Q: The target is a DUF4402 domain-containing protein from Burkholderiales: MNRNSRLLSIAFLLLGASLHPAAQAQTPVTKLPQGLTVKWLNTLTISPSSAVAGTKFTGTVKLARPAASDMQVSLGLDGAQATEGIGFVLNGVVMPPFVKVLAGQDRAAFTVTTSGSVAKIRSKTFTARAYYGSESLAASFTVNWLATR

The starting minibinder is: MAGFKLILFDDPKGTAVTVAIKYDDGKSYFLHLQFESKEEKKAFLERLKNPDDDFKRALAERAGRFYVSAKELQ

Folding the sequences together gives this model.
Amino acid sequence: MNRNSRLLSIAFLLLGASLHPAAQAQTPVTKLPQGLTVKWLNTLTISPSSAVAGTKFTGTVKLARPAASDMQVSLGLDGAQATEGIGFVLNGVVMPPFVKVLAGQDRAAFTVTTSGSVAKIRSKTFTARAYYGSESLAASFTVNWLATR
Amino acid sequence: MAGFKLILFDDPKGTAVTVAIKYDDGKSYFLHLQFESKEEKKAFLERLKNPDDDFKRALAERAGRFYVSAKELQ
């Protein structure tokens, strides 16, 4: 709404209805033009796919070919809040904001931490995403919270 | 009234940045930007420190997209 936002808490009063990132469902990724662009992202996996809260999950971004130079792959967690200095946080799940694939490597791993202290939720399935240029991938994982004693 | 702030997730050696737009109501929106060079990224980050109205409008129009080229923001 207001374009004259303060710098400290910059109010890019983004059009409310047009600014719903959770609704930015991964529209079907159409085939990129061949011979003019290179497809970089191949898979995103989160392992294990389901575990008790407190478990560290390992995410892996795999490229279709070895990185030609160090590549920063941006990460996302659907519905998460951004936390300065940390990354994305939702229901005690913490995910880093990016991972780097070093030149010559075709993959990189990142850690997703989970907290057993979120007693209001029994189970939740999360969607992690990886982004590079116009490409994106999604992977799901489930966290199960134990009943408190 | 709800306000918001910008949070940057940046590897200074890379050519990408994620700009998170965090509102007081807990909602966050993300711009995952890939630049063609470190120089273009640096120029963009400098504009974020003191953005003019045209730049603010460009960010607002593109929030929620998973890709925005640096040329579109210049």

A: All structures and outcomes here are computed predictions, not measurements.

Q: The first round makes F9->K/R57->K/Y67->F, in the binder's first strand and second helix. The start has no reliable docked position, so their contacts are unknown. Is predicted affinity better?

A: No, poorer. The variant has no reliable position either, and the start stays.

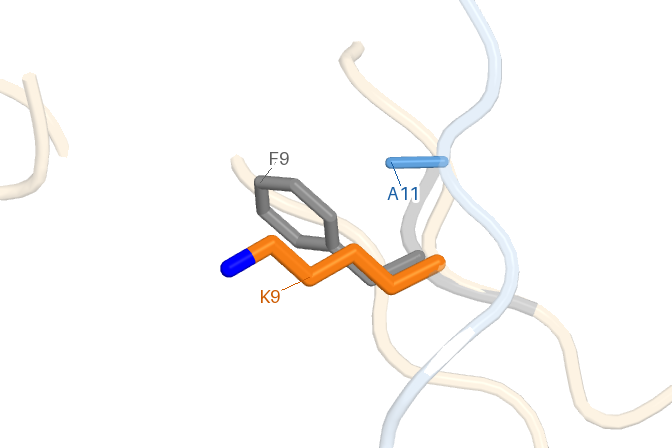
F9->K near target A11, with the old binder overlaid on the new pose; close-ups show old side chains gray, new ones orange and target residues blue. Only one of the repeated predictions is pictured each time, with dashes for its possible hydrogen bonds; the text goes by what most predictions agree on, which may be fewer bonds.

Q: Does I7->L/F9->Q/S28->A, in the first and third strands, enhance modelled binding?

A: No, it reduces it. Docking remains uncertain, so contacts offer no explanation.

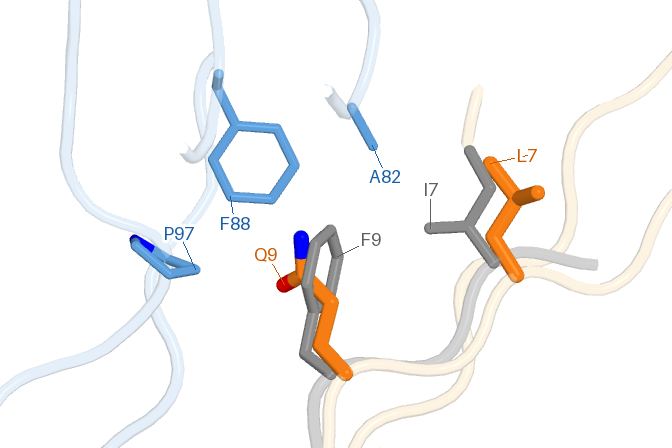
F9->Q/I7->L near target A82, F88 and P97.

Q: Does S28->T/Y29->K/L48->I, in the third strand and first helix, improve the fit?

A: No, predicted binding is about unchanged, and the binder is still unplaced.

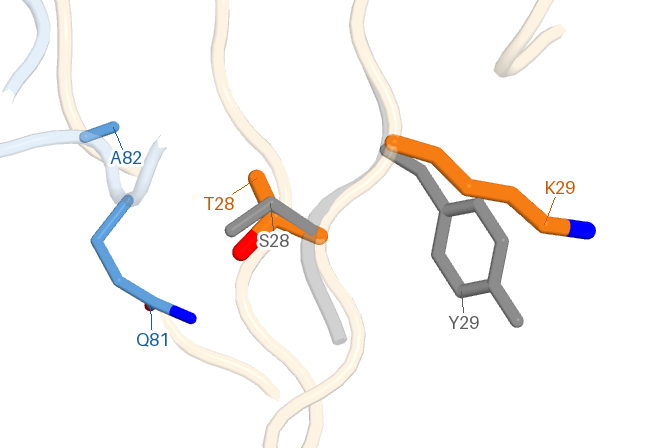
S28->T/Y29->K near target Q81 and A82.

Q: Should K22->W/Y29->V/R57->W, in the sheet and second helix, keep, gain or lose binding?

A: It is expected to lose binding. The added tryptophans bring no dependable interface.

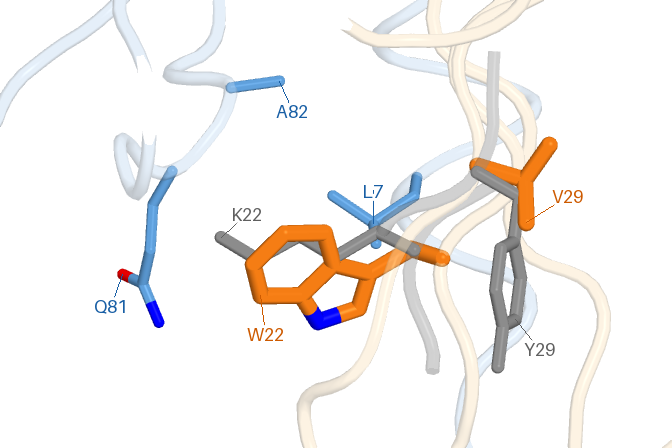
K22->W/Y29->V near target L7, Q81 and A82.

Q: With F9->I/A16->H in the first two strands, would binding get stronger?

A: No, it is predicted to weaken, with no trustworthy contacts to show why.

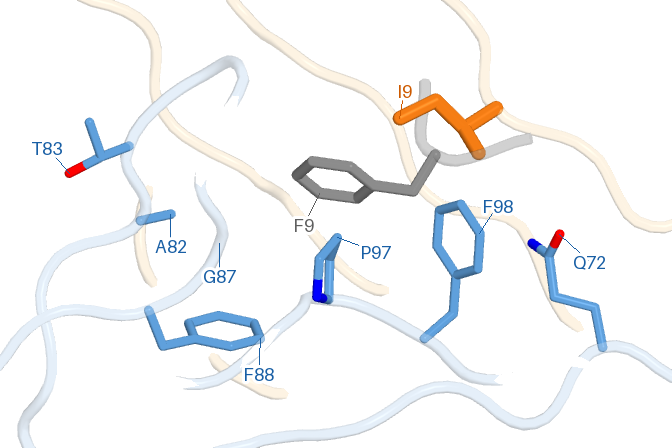
F9->I near target F88, P97 and F98.

Q: Is binding preserved with K22->E/Q34->R, which changes charges on the second and third strands?

A: No, modelled binding is reduced and docking stays unresolved. The start remains the best design so far.

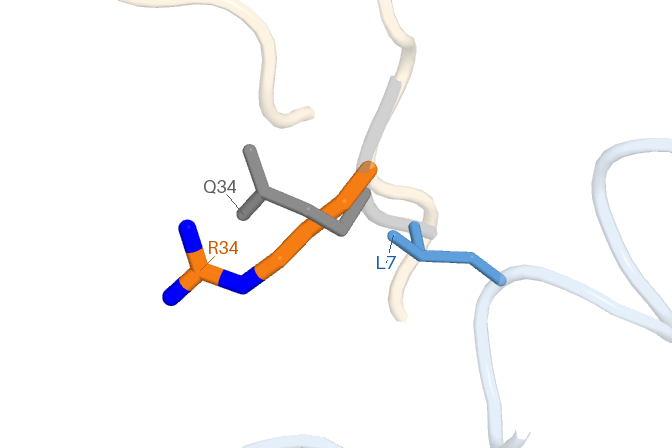
Q34->R near target L7.

Q: Does T18->V/F66->V, in the second strand and second helix, give better predicted affinity?

A: Yes, far better, and both swaps carry forward. The binder now docks convincingly, with V18 against target F88 and F98. Replacing threonine's hydroxyl with a methyl plausibly suits those rings. V66 makes no lasting target contact but could help indirectly, so neither swap gets sole credit.

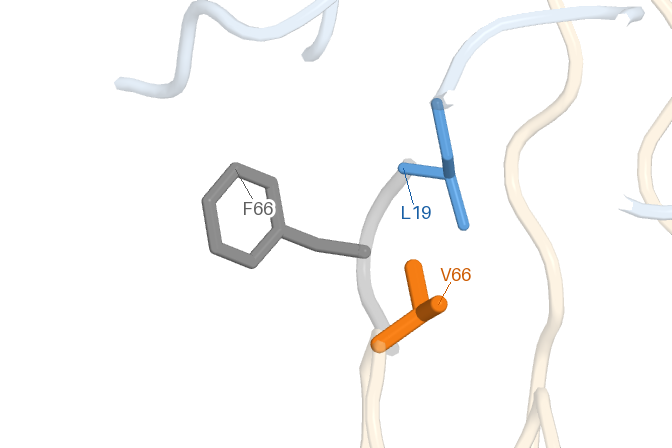
F66->V near target L19, with the old binder overlaid on the new pose.

Q: L33->T/R47->L/V66->W changes third-strand and helix residues that have no consistent target contact. Does it enhance modelled binding?

A: No, it sharply reduces it, and docking becomes uncertain again. Tryptophan may be too bulky at 66, or losing L33 may loosen the binder's core.

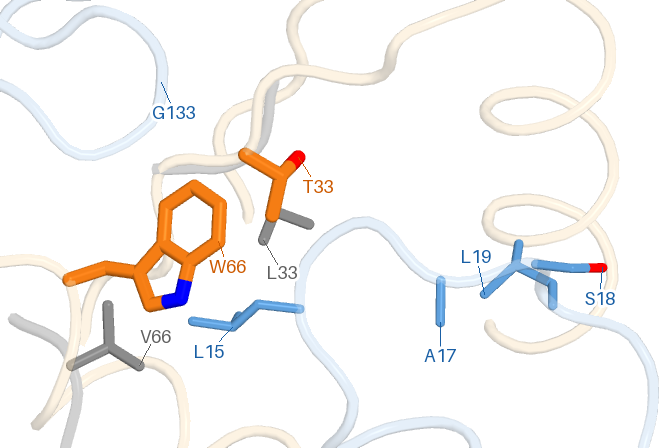
V66->W/L33->T near target L15, L19 and G133.

Q: Binder F9 lies against target A82, T83, G87, F88, P97 and F98. Loop residue K13 grazes target K100, and S28 hydrogen-bonds to target Q81. Does F9->L/K13->N/S28->Q improve the fit?

A: Yes, predicted binding improves, making this the best design so far. The binder shifts, and its I7 leaves target E84. L9 retains target A82, G87, F88 and P97, while N13 forms a backbone hydrogen bond with target K100. Q28 keeps the Q81 bond, rests against that residue and also bonds to the target backbone at A82. Glutamine's reach and the removal of a positive charge near K100 may both help.

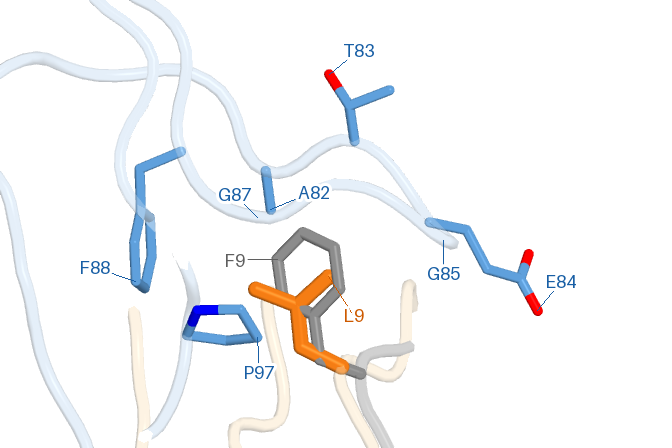
F9->L near target A82, G87, F88 and P97.

Q: L9 occupies that nonpolar patch, and second-helix R62 brushes target L14. Should L9->Q/R62->I keep, gain or lose binding?

A: It is expected to lose heavily, with no reliable placement left. A polar amide probably suits the patch poorly, though I62 could share the blame.

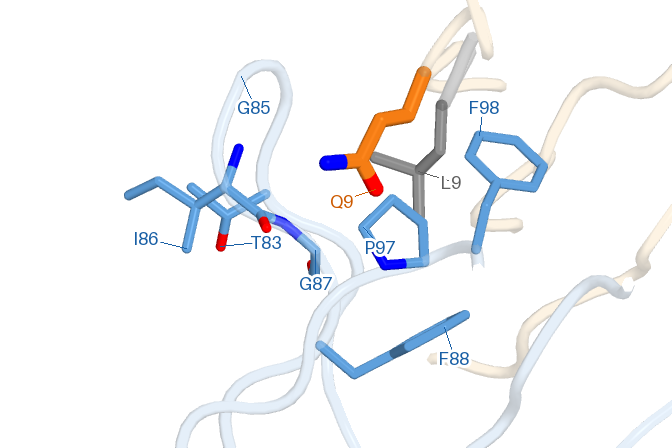
L9->Q, overlaid on the earlier pose, near target G87, F88 and P97.

Q: Binder loop residue D11 and strand residue A16 both hydrogen-bond to target Q72 and touch F98. Third-strand F30 meets target A82 and F88. Would D11->N/A16->L/F30->Q strengthen binding?

A: No, it is predicted to weaken. N11 keeps its contacts, L16 spreads onto target V73 and S74, and Q30 touches F88 and bonds to the A80 backbone. But the binder moves, losing the hydrogen bonds from 15, 16 and 34 to target Q72 and from N13 to target K100. The larger leucine may push this edge out of line.

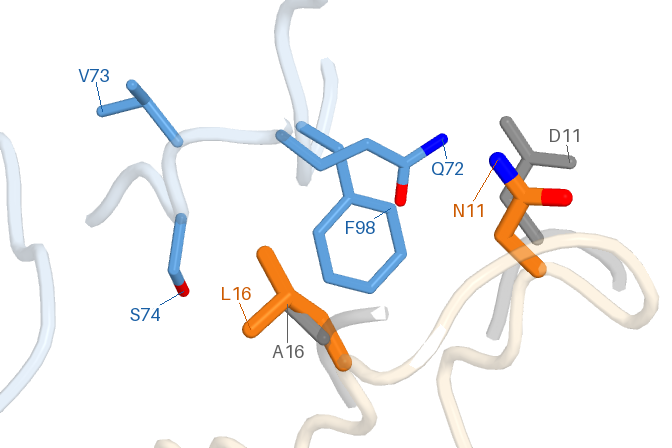
A16->L/D11->N near target Q72, V73, S74 and F98.

Q: In the second helix, R62 skims target L14 and R65 has no stable target partner. Is binding preserved with R62->L/R65->S?

A: Preserved and improved, by prediction, so both swaps are kept. After a shift, L62 sits against target I10 and S65 hydrogen-bonds to target R6. Leucine plausibly suits the target helix's nonpolar face, and removing the arginines may ease repulsion from R6.

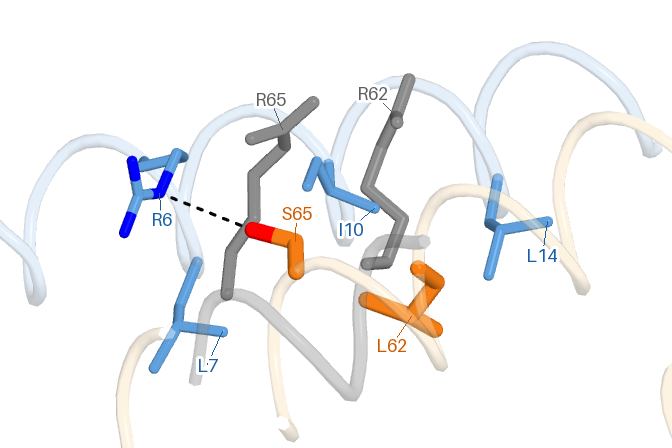
R62->L/R65->S near target R6, I10 and L14, with the old binder overlaid on the new pose.

Q: Strand residue Y29 and loop residue E36 make no regular target contact. Does Y29->K/E36->K give better predicted affinity?

A: No, about equal, so the best design so far stands. Neither lysine engages the target, which probably explains the tolerance.

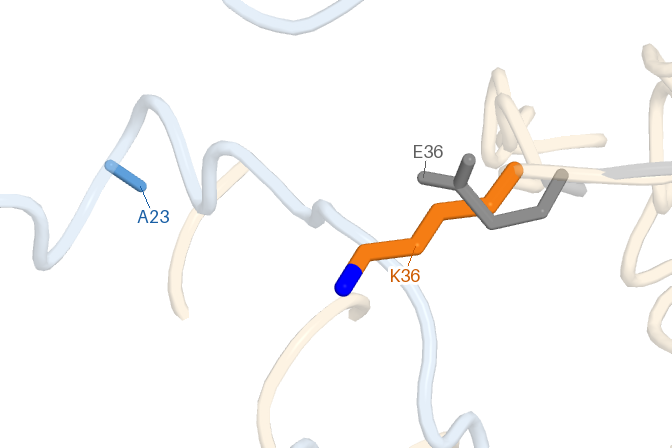
E36->K near target A23.

Q: Binder loop residue G14 grazes target Q72. In the second helix, A58 rests on target L14 and E61 brushes target I10. Does G14->N/A58->F/E61->I enhance modelled binding?

A: No, it greatly reduces it, and the binder loses its clear placement. Phenylalanine may not fit where alanine did, or the loop may need glycine's flexibility.

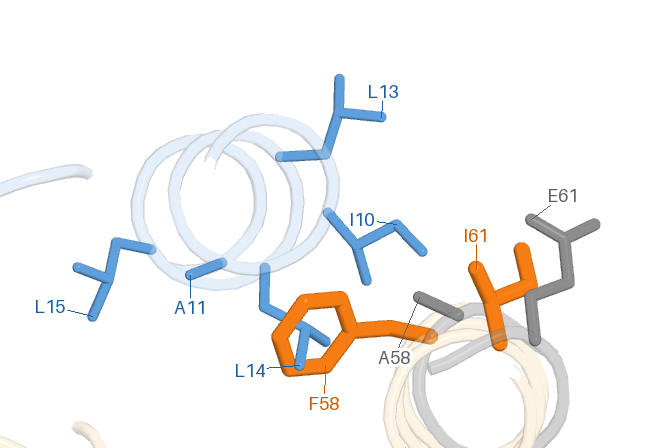
A58->F/E61->I, overlaid on the earlier pose, near target I10 and L14.

Q: V18 contacts target F88 and F98, and second-helix E72 just reaches target R3. Does V18->M/E72->K improve the fit?

A: No, predicted binding is far worse. M18 touches the same rings, but K72 loses R3 and the binder shifts. Its H32, Q34 and L62 give up their contacts with target S74, Y132 and I10, respectively. Methionine may be too long here, and lysine may repel R3.

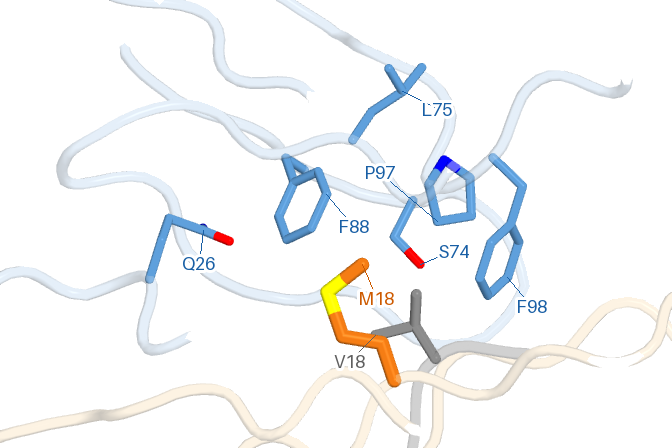
V18->M near target S74, F88 and F98.

Q: Binder Q34 bonds to the target backbone at Q72 and leans on Y132, while first-helix E40 has no fixed target partner. Should Q34->M/E40->F keep, gain or lose binding?

A: A large loss is expected. M34 touches target Y132 and G133 and makes a backbone bond with target A17, while F40 meets target L13. Yet the binder shifts and the Q72 bond goes, as do the links from N13 to target K100 and L62 to target I10. The new nonpolar contacts apparently cannot compensate.

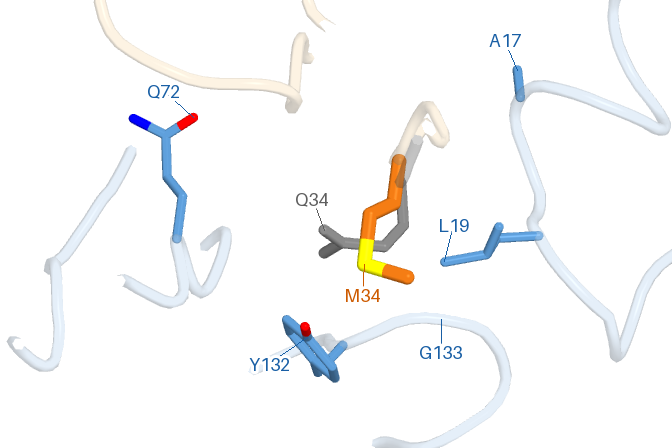
Q34->M near target A17, Q72, Y132 and G133.

Q: D11 bonds to target Q72 and touches F98, and L62 covers target I10. Would D11->K/L62->Q strengthen binding?

A: No, it is predicted to weaken drastically, leaving no credible docking. Lysine cannot accept a hydrogen bond as aspartate can, and glutamine is a polar partner for I10. Either could be responsible.

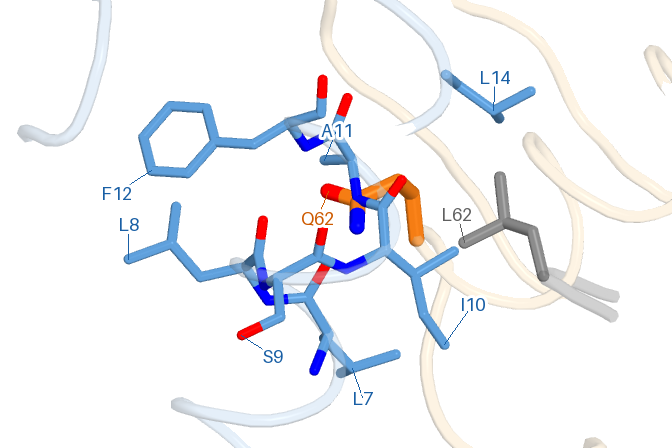
L62->Q, overlaid on the earlier pose, near target L7, I10 and L14.

Q: Second-strand I21 and loop E36 have no persistent target contact, while F30 lies on target A82 and F88. Is binding preserved with I21->L/F30->N/E36->K?

A: Yes, predicted binding is essentially preserved, though the swaps are not kept. L21 and K36 remain uninvolved, and N30 only grazes A82 and F88. As the binder shifts, K22 gains packing and a hydrogen bond with target Q81, and Q28 bonds to the target backbone at A80. These may offset the lost ring.

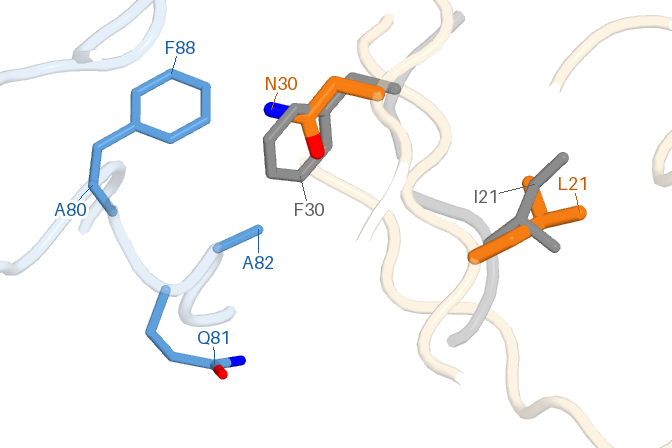
F30->N/I21->L near target A80, Q81, A82 and F88.

Q: Which design is best overall?

A: The one carrying F9->L/K13->N/T18->V/S28->Q/R62->L/R65->S/F66->V, predicted to bind far better than the start: MAGFKLILLDDPNGTAVVVAIKYDDGKQYFLHLQFESKEEKKAFLERLKNPDDDFKRALAELAGSVYVSAKELQ

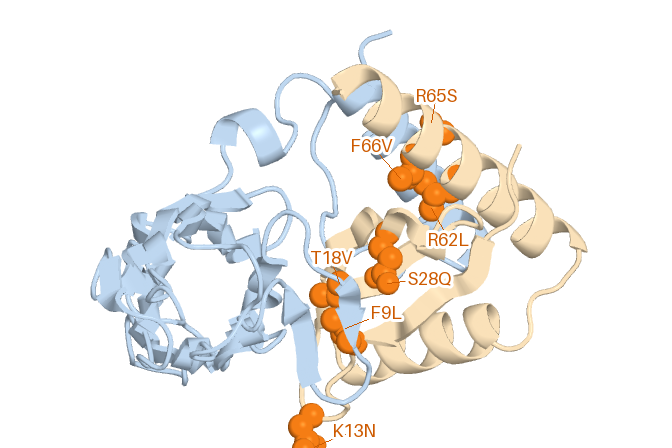
The final complex, target pale blue and binder pale orange, with side chains that differ from the start as orange spheres.

Q: What does this target want from a binder?

A: The swaps came in groups, so individual preferences are inferences. The predictions favor moderately sized nonpolar side chains, L9 and V18, on the target surface around F88, P97 and F98. F30 joins them but appears replaceable. Around that patch they favor hydrogen bonding: D11, T15, a small A16 and Q34 to target Q72, N13 to K100, Q28 to Q81 and A82, and H32 to S74.

Along the target's helix, they favor nonpolar cover: F35 and F44 on target L15, F55 and a small A58 on L14, and L62 on I10. Small polar S65 and S69 bond to target R6.

They argue against extra bulk at binder positions 16, 18, 58 and 66, glutamine at 9 or 62, lysine at 11 or 72, and trading Q34's hydrogen bond for more nonpolar contact.